# Designing a nanobody against a cupin domain

A tryptophan, with its broad indole ring, is the most distinctive residue of this site on a quercetin 2,3-dioxygenase C-terminal cupin domain-containing protein from Actinomycetes. The site spans strands, loops and a helical stretch.

Target sequence: MPDEAGITPGYEQLEIDHELLAGGLVPVASGMPDYADHSAIRIKNKYAAMHVARLQPGQAPITLPDAPFLHVFVARGEASMEGVGILAEGDAVRLSGGGGQQMTTGAGAEIIVWEMHATIAG

Starting nanobody: EVQLVESGGGLVQPGGSLRLSCAASDYTSNILFTGWYRQAPGKGREFVAAIFFFDIIEYADSVKGRFTISRDNSKNTVYLQMNSLRAEDTAVYYCAARVLGRGIRLYWGQGTQVTVSS

Co-folded model of the target and the binder:
Amino acid sequence: MPDEAGITPGYEQLEIDHELLAGGLVPVASGMPDYADHSAIRIKNKYAAMHVARLQPGQAPITLPDAPFLHVFVARGEASMEGVGILAEGDAVRLSGGGGQQMTTGAGAEIIVWEMHATIAG
Amino acid sequence: EVQLVESGGGLVQPGGSLRLSCAASDYTSNILFTGWYRQAPGKGREFVAAIFFFDIIEYADSVKGRFTISRDNSKNTVYLQMNSLRAEDTAVYYCAARVLGRGIRLYWGQGTQVTVSS
Repeated sequence: MPDEAGITPGYEQLEIDHELLAGGLVPVASGMPDYADHSAIRIKNKYAAMHVARLQPGQAPITLPDAPFLHVFVARGEASMEGVGILAEGDAVRLSGGGGQQMTTGAGAEIIVWEMHATIAG
Repeated sequence: EVQLVESGGGLVQPGGSLRLSCAASDYTSNILFTGWYRQAPGKGREFVAAIFFFDIIEYADSVKGRFTISRDNSKNTVYLQMNSLRAEDTAVYYCAARVLGRGIRLYWGQGTQVTVSS
């Protein structure tokens, strides 16, 4: 695990901080193979990932994961989501029509995103 | 800076119960997830259970149905209710939390010993 004795906590923390400053989605927990090489904490659900993004004023839009189900929460600030409109701090949206929506911000925002690709019941 | 304080470990007979607590010191940051991990003597650290933002919960197969994770946001505390304890549950149990503050930080508690023995 990246937080074991052979990898210091400072190294993992520095990499996460750099990714957050870039303004893109940062995986923080997943069981998906796509994120196996990332510092995200591994979970059993192989069809899900949680991301965080710190959107900076003036940055290019980010693109939400290409997933059939998304849950998006604005933890700080305000963001605009393609097809939805403005989301204020504390707003949440559940999307079930496919992913890939763009998000922008005017003054900055922090968002938490959960992507899900399949149901267990199948 | 977040500090995680674990409590509730101890000695219990097989079939018994314990409740672990993980209290976080910071009430102003969003906790992305809080998880419990355990390490038995001579073994690597293994995932036990986690509660995530959006109240998504995951359990390791070995504890599913016996352990229940829950959260009391008013106390900034996550609990692990451990029922039907077995000898193989003997381990040091660690709390970990990933917190969104000025940066994204992963914090670990010091661990609490759980011993299941007759």

All structures and binding effects here come from computer prediction, not from experiment. Residues are numbered sequentially along each chain, without an antibody numbering scheme. Each trial makes substitutions in the binder and is compared with the incumbent, the best design so far.

## 1. What does F53R do in CDR2?

Predicted binding is much weaker. Binder F53 lies against target F73 and I112, and with arginine the complex cannot be modelled reliably. A charged side chain probably suits this nonpolar patch poorly.

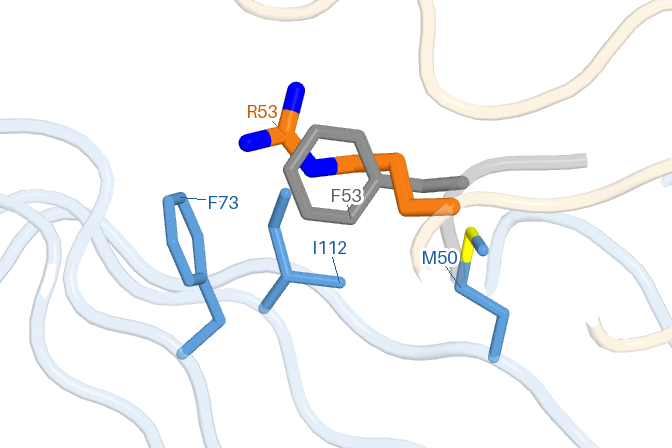
F53R near target M50, F73 and I112, with the old side chain gray, the new one orange and target residues blue. These views use one predicted model apiece and draw its polar contacts as dashes; only those that persist from model to model count as bonds in the text.

## 2. How does F53I fare?

It weakens predicted binding, and no dependable binding arrangement emerges. Isoleucine is nonpolar too, so covering target F73 and I112 seems to take the reach or flat face of a ring.

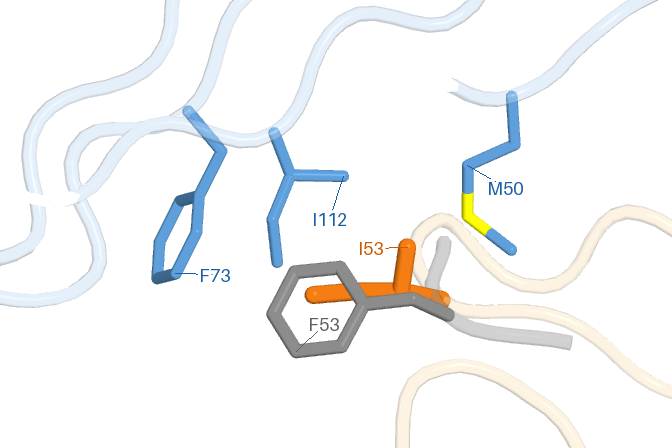
F53I near target M50, F73 and I112.

## 3. What follows from R98L in CDR3?

Predicted binding is stronger, and R98L enters the incumbent. The arginine forms a salt bridge with target E12 and touches V28. Leucine gives up the bridge but nestles among target L14, V28 and I41, which suggests that nonpolar contact is worth more here than the charge pair.

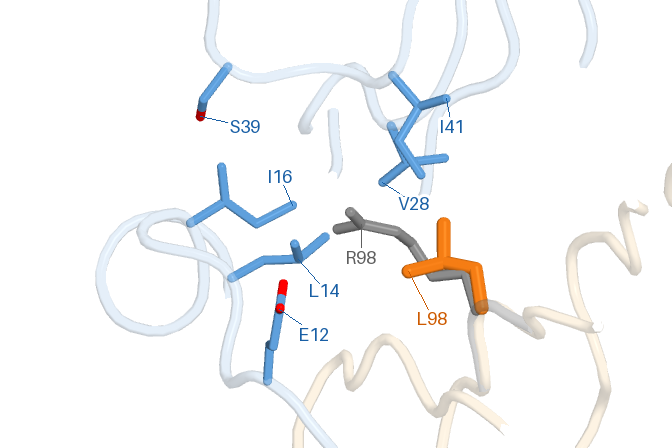
R98L with target E12, L14, V28 and I41.

## 4. What do F53Y/R102L/L106E do together?

The combination makes predicted binding weaker. In CDR2, Y53 still meets target F73 and I112, and in CDR3, L102 keeps the backbone hydrogen bond to target R54. Also in CDR3, L106's backbone bond with target E12 is lost, E106 only grazes target G10 and Q13, and the binder shifts. No substitution can be blamed individually.

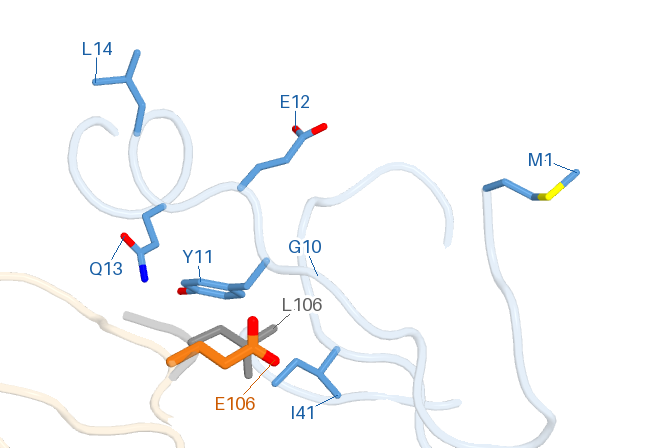
L106E near target G10, E12 and Q13.

## 5. What is the effect of F54Y in CDR2?

Binding is predicted to be weaker. Binder F54 sits against target H71, F73 and W114. Tyrosine trades W114 for A92, the binder moves, and its L100 leaves target E110. The added hydroxyl may be hard to accommodate among these rings.

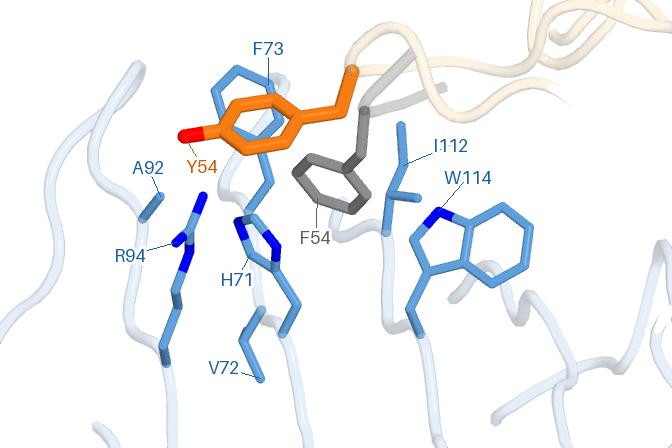
F54Y among target H71, F73, A92 and W114.

## 6. How does R102S fare in CDR3?

Predicted binding is essentially unchanged, and the incumbent stays. Either residue bonds to target R54 through its backbone, which likely explains why the long side chain is dispensable. Binder L100 loses touch with target E110 at no evident cost.

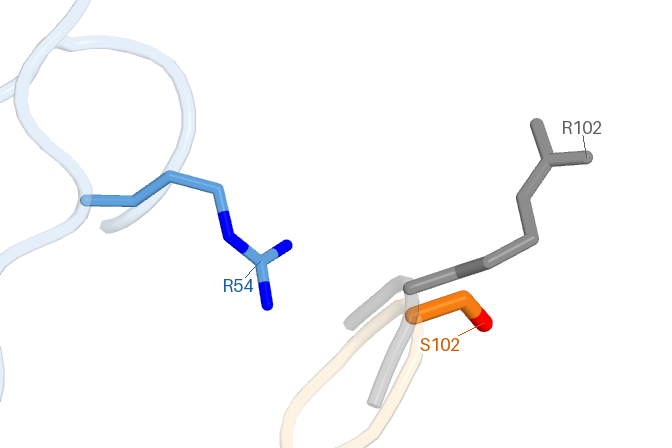
R102S beside target R54.

## 7. What happens with E58R in CDR2?

The result is much weaker predicted binding. Binder E58 rests on target K44 and N45 and hydrogen-bonds to their backbone, whereas arginine merely touches N45. It cannot replace a carboxylate as an acceptor, and its positive charge probably sits badly beside K44.

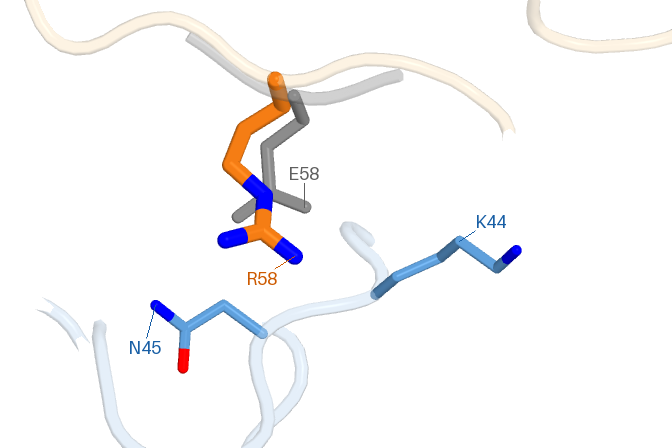
E58R beside target K44 and N45.

## 8. What comes of L32S/F33M/L100V?

Predicted binding becomes far weaker, with no trustworthy model of the complex. In the incumbent, CDR1's L32 touches target M50, V52 and I112, and F33 touches I41. CDR3's L100 meets target V52, E110 and I112. Shrinking or reshaping them all plausibly removes too much nonpolar contact, though their shares cannot be separated.

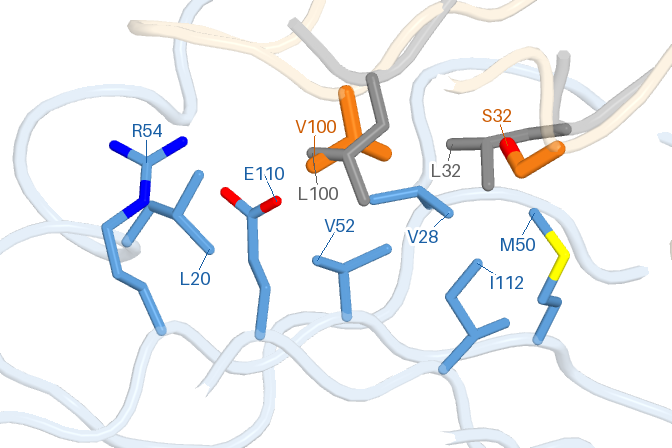
L32S and L100V near target M50, V52, E110 and I112.

## 9. What does I56Y do in CDR2?

It strengthens predicted binding and is carried forward. Isoleucine touches only target W114. Tyrosine keeps that contact, reaches target M116 and hydrogen-bonds to H71. Either the larger ring or its hydroxyl could be responsible.

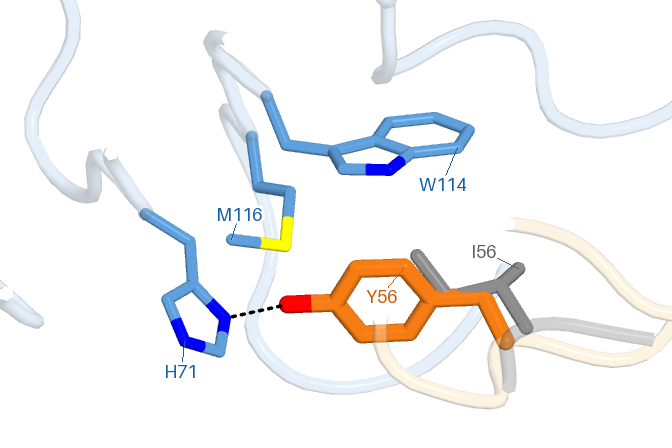
I56Y with target H71, W114 and M116.

## 10. How does F54Y fare on this incumbent?

Predicted binding is again weaker. Tyrosine keeps target H71 and F73 but exchanges V72 and W114 for A92. Nearby, binder Y56 moves from target H71 and M116 to N45 and I120. The hydroxyl appears to disturb how this loop settles.

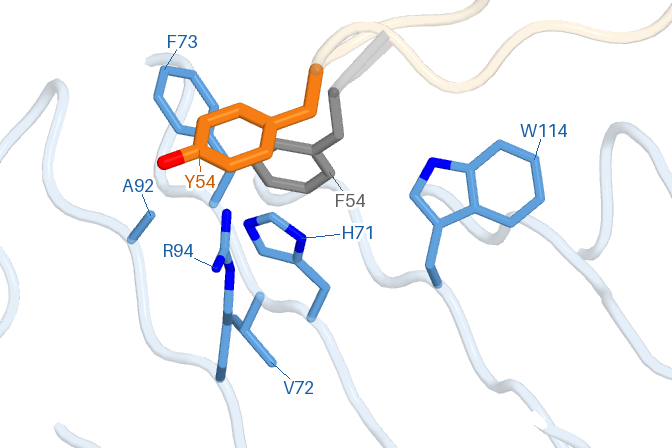
F54Y near target H71, V72, F73, A92 and W114.

## 11. What follows from Y56F?

There is little change in predicted binding, so Y56 stays. Phenylalanine loses the hydrogen bond to target H71 and the contact with M116, yet still lies on W114. The ring, more than the hydroxyl, thus seems to explain tyrosine's advantage over isoleucine.

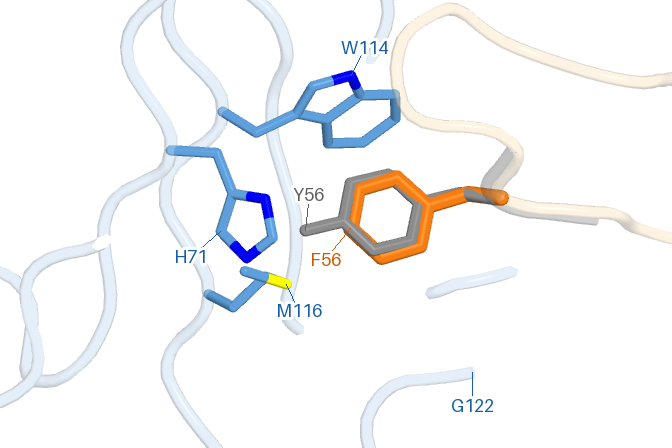
Y56F with target H71, W114 and M116.

## 12. What is the effect of L32H in CDR1?

Binding is predicted to be much weaker. Histidine keeps target I112 but leaves M50 and V52 for F73. Binder F54 loses target V72 and F73, and Y56 loses its bond to H71. A polar ring probably fits this greasy spot badly and unsettles CDR2.

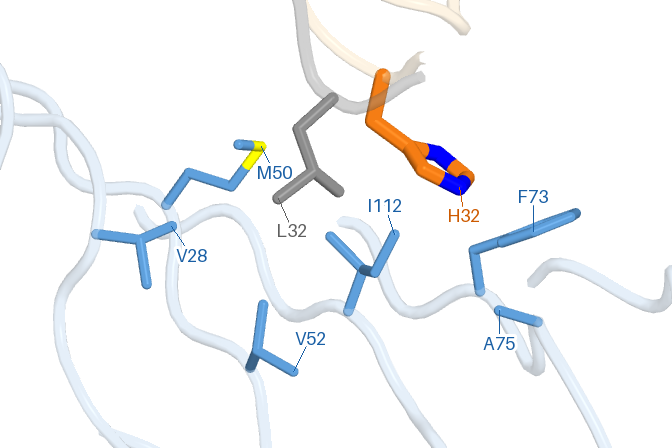
L32H among target M50, V52, F73 and I112.

## 13. What do F54Y/Y56H/R102P do together?

They leave predicted binding far weaker. Y54 loses target V72 but retains W114, H56 touches only W114, and P102 preserves the backbone bond to target R54. Binder E58 loses its bonds to the target backbone at K44 and N45, though it gains another to N45. F54Y is unfavorable alone, but the other substitutions may add to the loss.

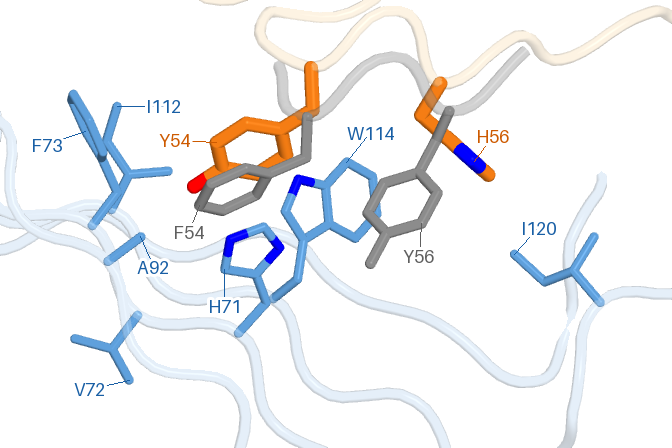
F54Y and Y56H near target H71, V72, F73 and W114.

## 14. How does R105H fare in CDR3?

Weaker binding is predicted. Binder R105 forms a salt bridge with target D17, while histidine lies against target Y11 and Q13. Being shorter and mostly uncharged, it presumably cannot make up for the lost pairing.

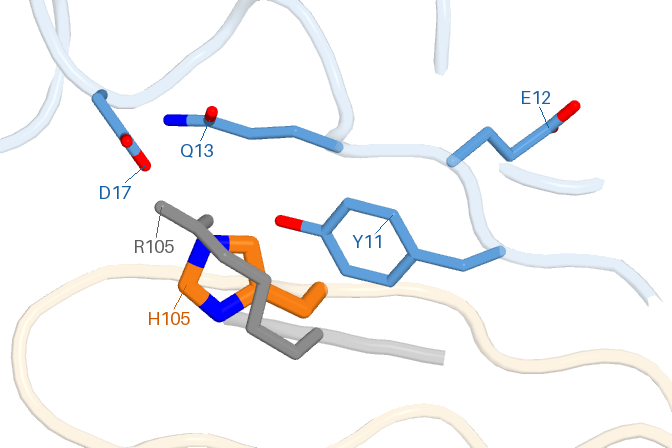
R105H near target Y11, Q13 and D17.

## 15. What comes of L32V/F53G/I104F?

Predicted binding is much weaker, and the binder's placement becomes uncertain. L32 and F53 normally cover target M50, V52, F73 and I112, while CDR3's I104 rests on helical I16 and L20. Removing the ring at 53 is a likely contributor, given the earlier trials, but a shorter residue 32 or bulkier 104 could also matter.

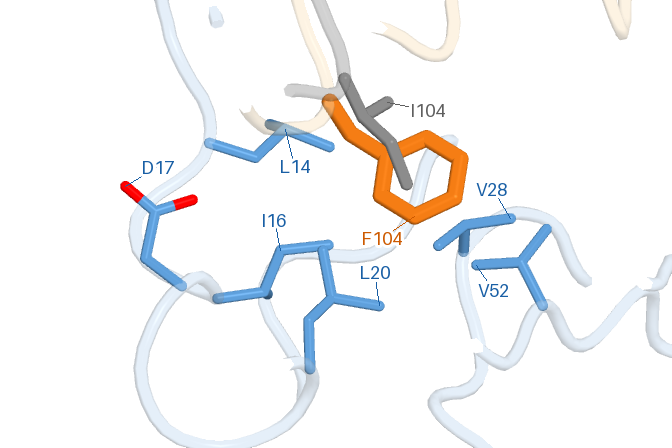
I104F near target I16, D17 and L20.

## 16. What happens with F33Y/G101S/I104V?

Together they give stronger predicted binding and join the incumbent. Y33 keeps target I41, and CDR3's S101 keeps the backbone bond to target R54. V104 holds target I16 and its backbone bond to D17, while swapping L20 for V28. Binder F52 and F53 gain target M50, although F54 loses V72 and F73. These mixed changes do not single out a cause.

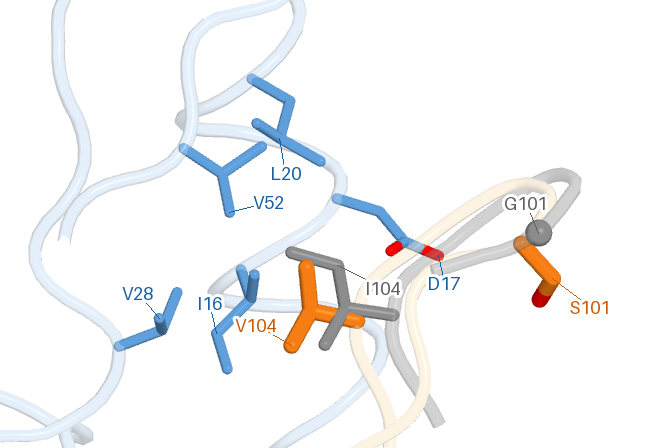
I104V and G101S, with target I16, D17, L20 and V28.

## 17. What do L32W/Y33S/Y59D do together?

The set makes predicted binding far weaker. W32 keeps target I112 but trades M50 for V52, and S33 has no lasting contact where tyrosine met target I41. CDR2's residue 59 only brushes target K44 either way. The CDR1 changes look the likelier cause, but neither is isolated.

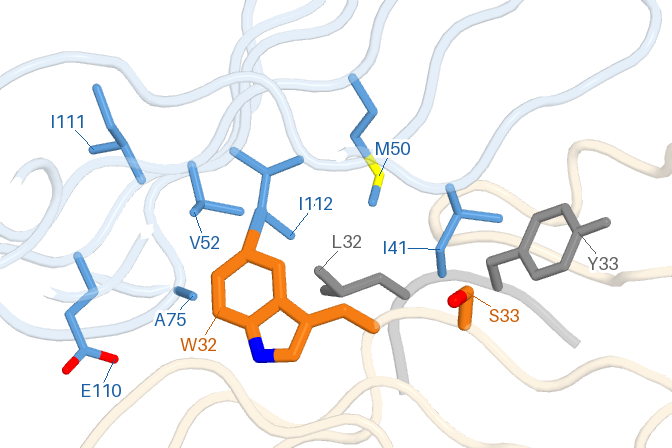
L32W and Y33S near target I41, M50, V52 and I112.

## What this target wants from a binder

The best design overall comes from trial 16 and carries F33Y/I56Y/R98L/G101S/I104V. Its interface is modelled with confidence, and its predicted binding is much stronger than the starting nanobody's.

Final nanobody: EVQLVESGGGLVQPGGSLRLSCAASDYTSNILYTGWYRQAPGKGREFVAAIFFFDYIEYADSVKGRFTISRDNSKNTVYLQMNSLRAEDTAVYYCAALVLSRGVRLYWGQGTQVTVSS

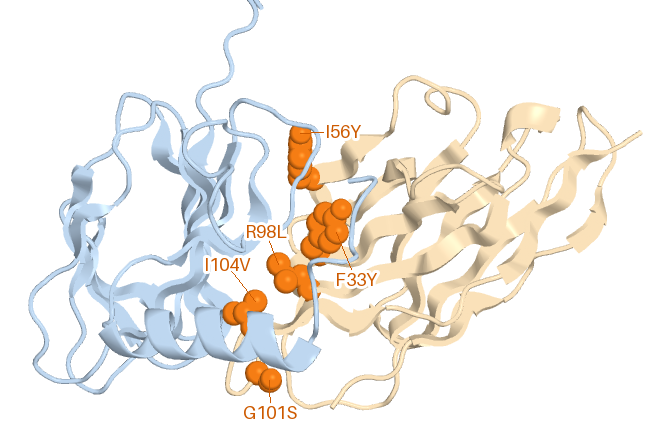
The final complex, with the target pale blue, the binder pale orange and side chains that differ from the start as orange spheres.

The predictions favor a nonpolar, ring-rich center. Binder L32 and F53 cover target M50 and I112, with F53 also meeting F73. Phenylalanine at binder 54 and tyrosine or phenylalanine at 56 lie against target W114. Beside them, leucine at binder 98 suits target V28 and I41. The best designs also keep a ring at 33 and a branched nonpolar residue at 104, though neither position is varied alone.

At the edges, the predictions favor glutamate at binder 58 for the target backbone at K44 and N45. They prefer arginine to histidine at 105, even though its salt bridge is absent from the final model. Binder 101 and 102 hold target R54 through their backbone, and 102 tolerates serine.

They disfavor arginine or isoleucine at binder 53, tyrosine at 54, histidine at 32 and a charge reversal at 58.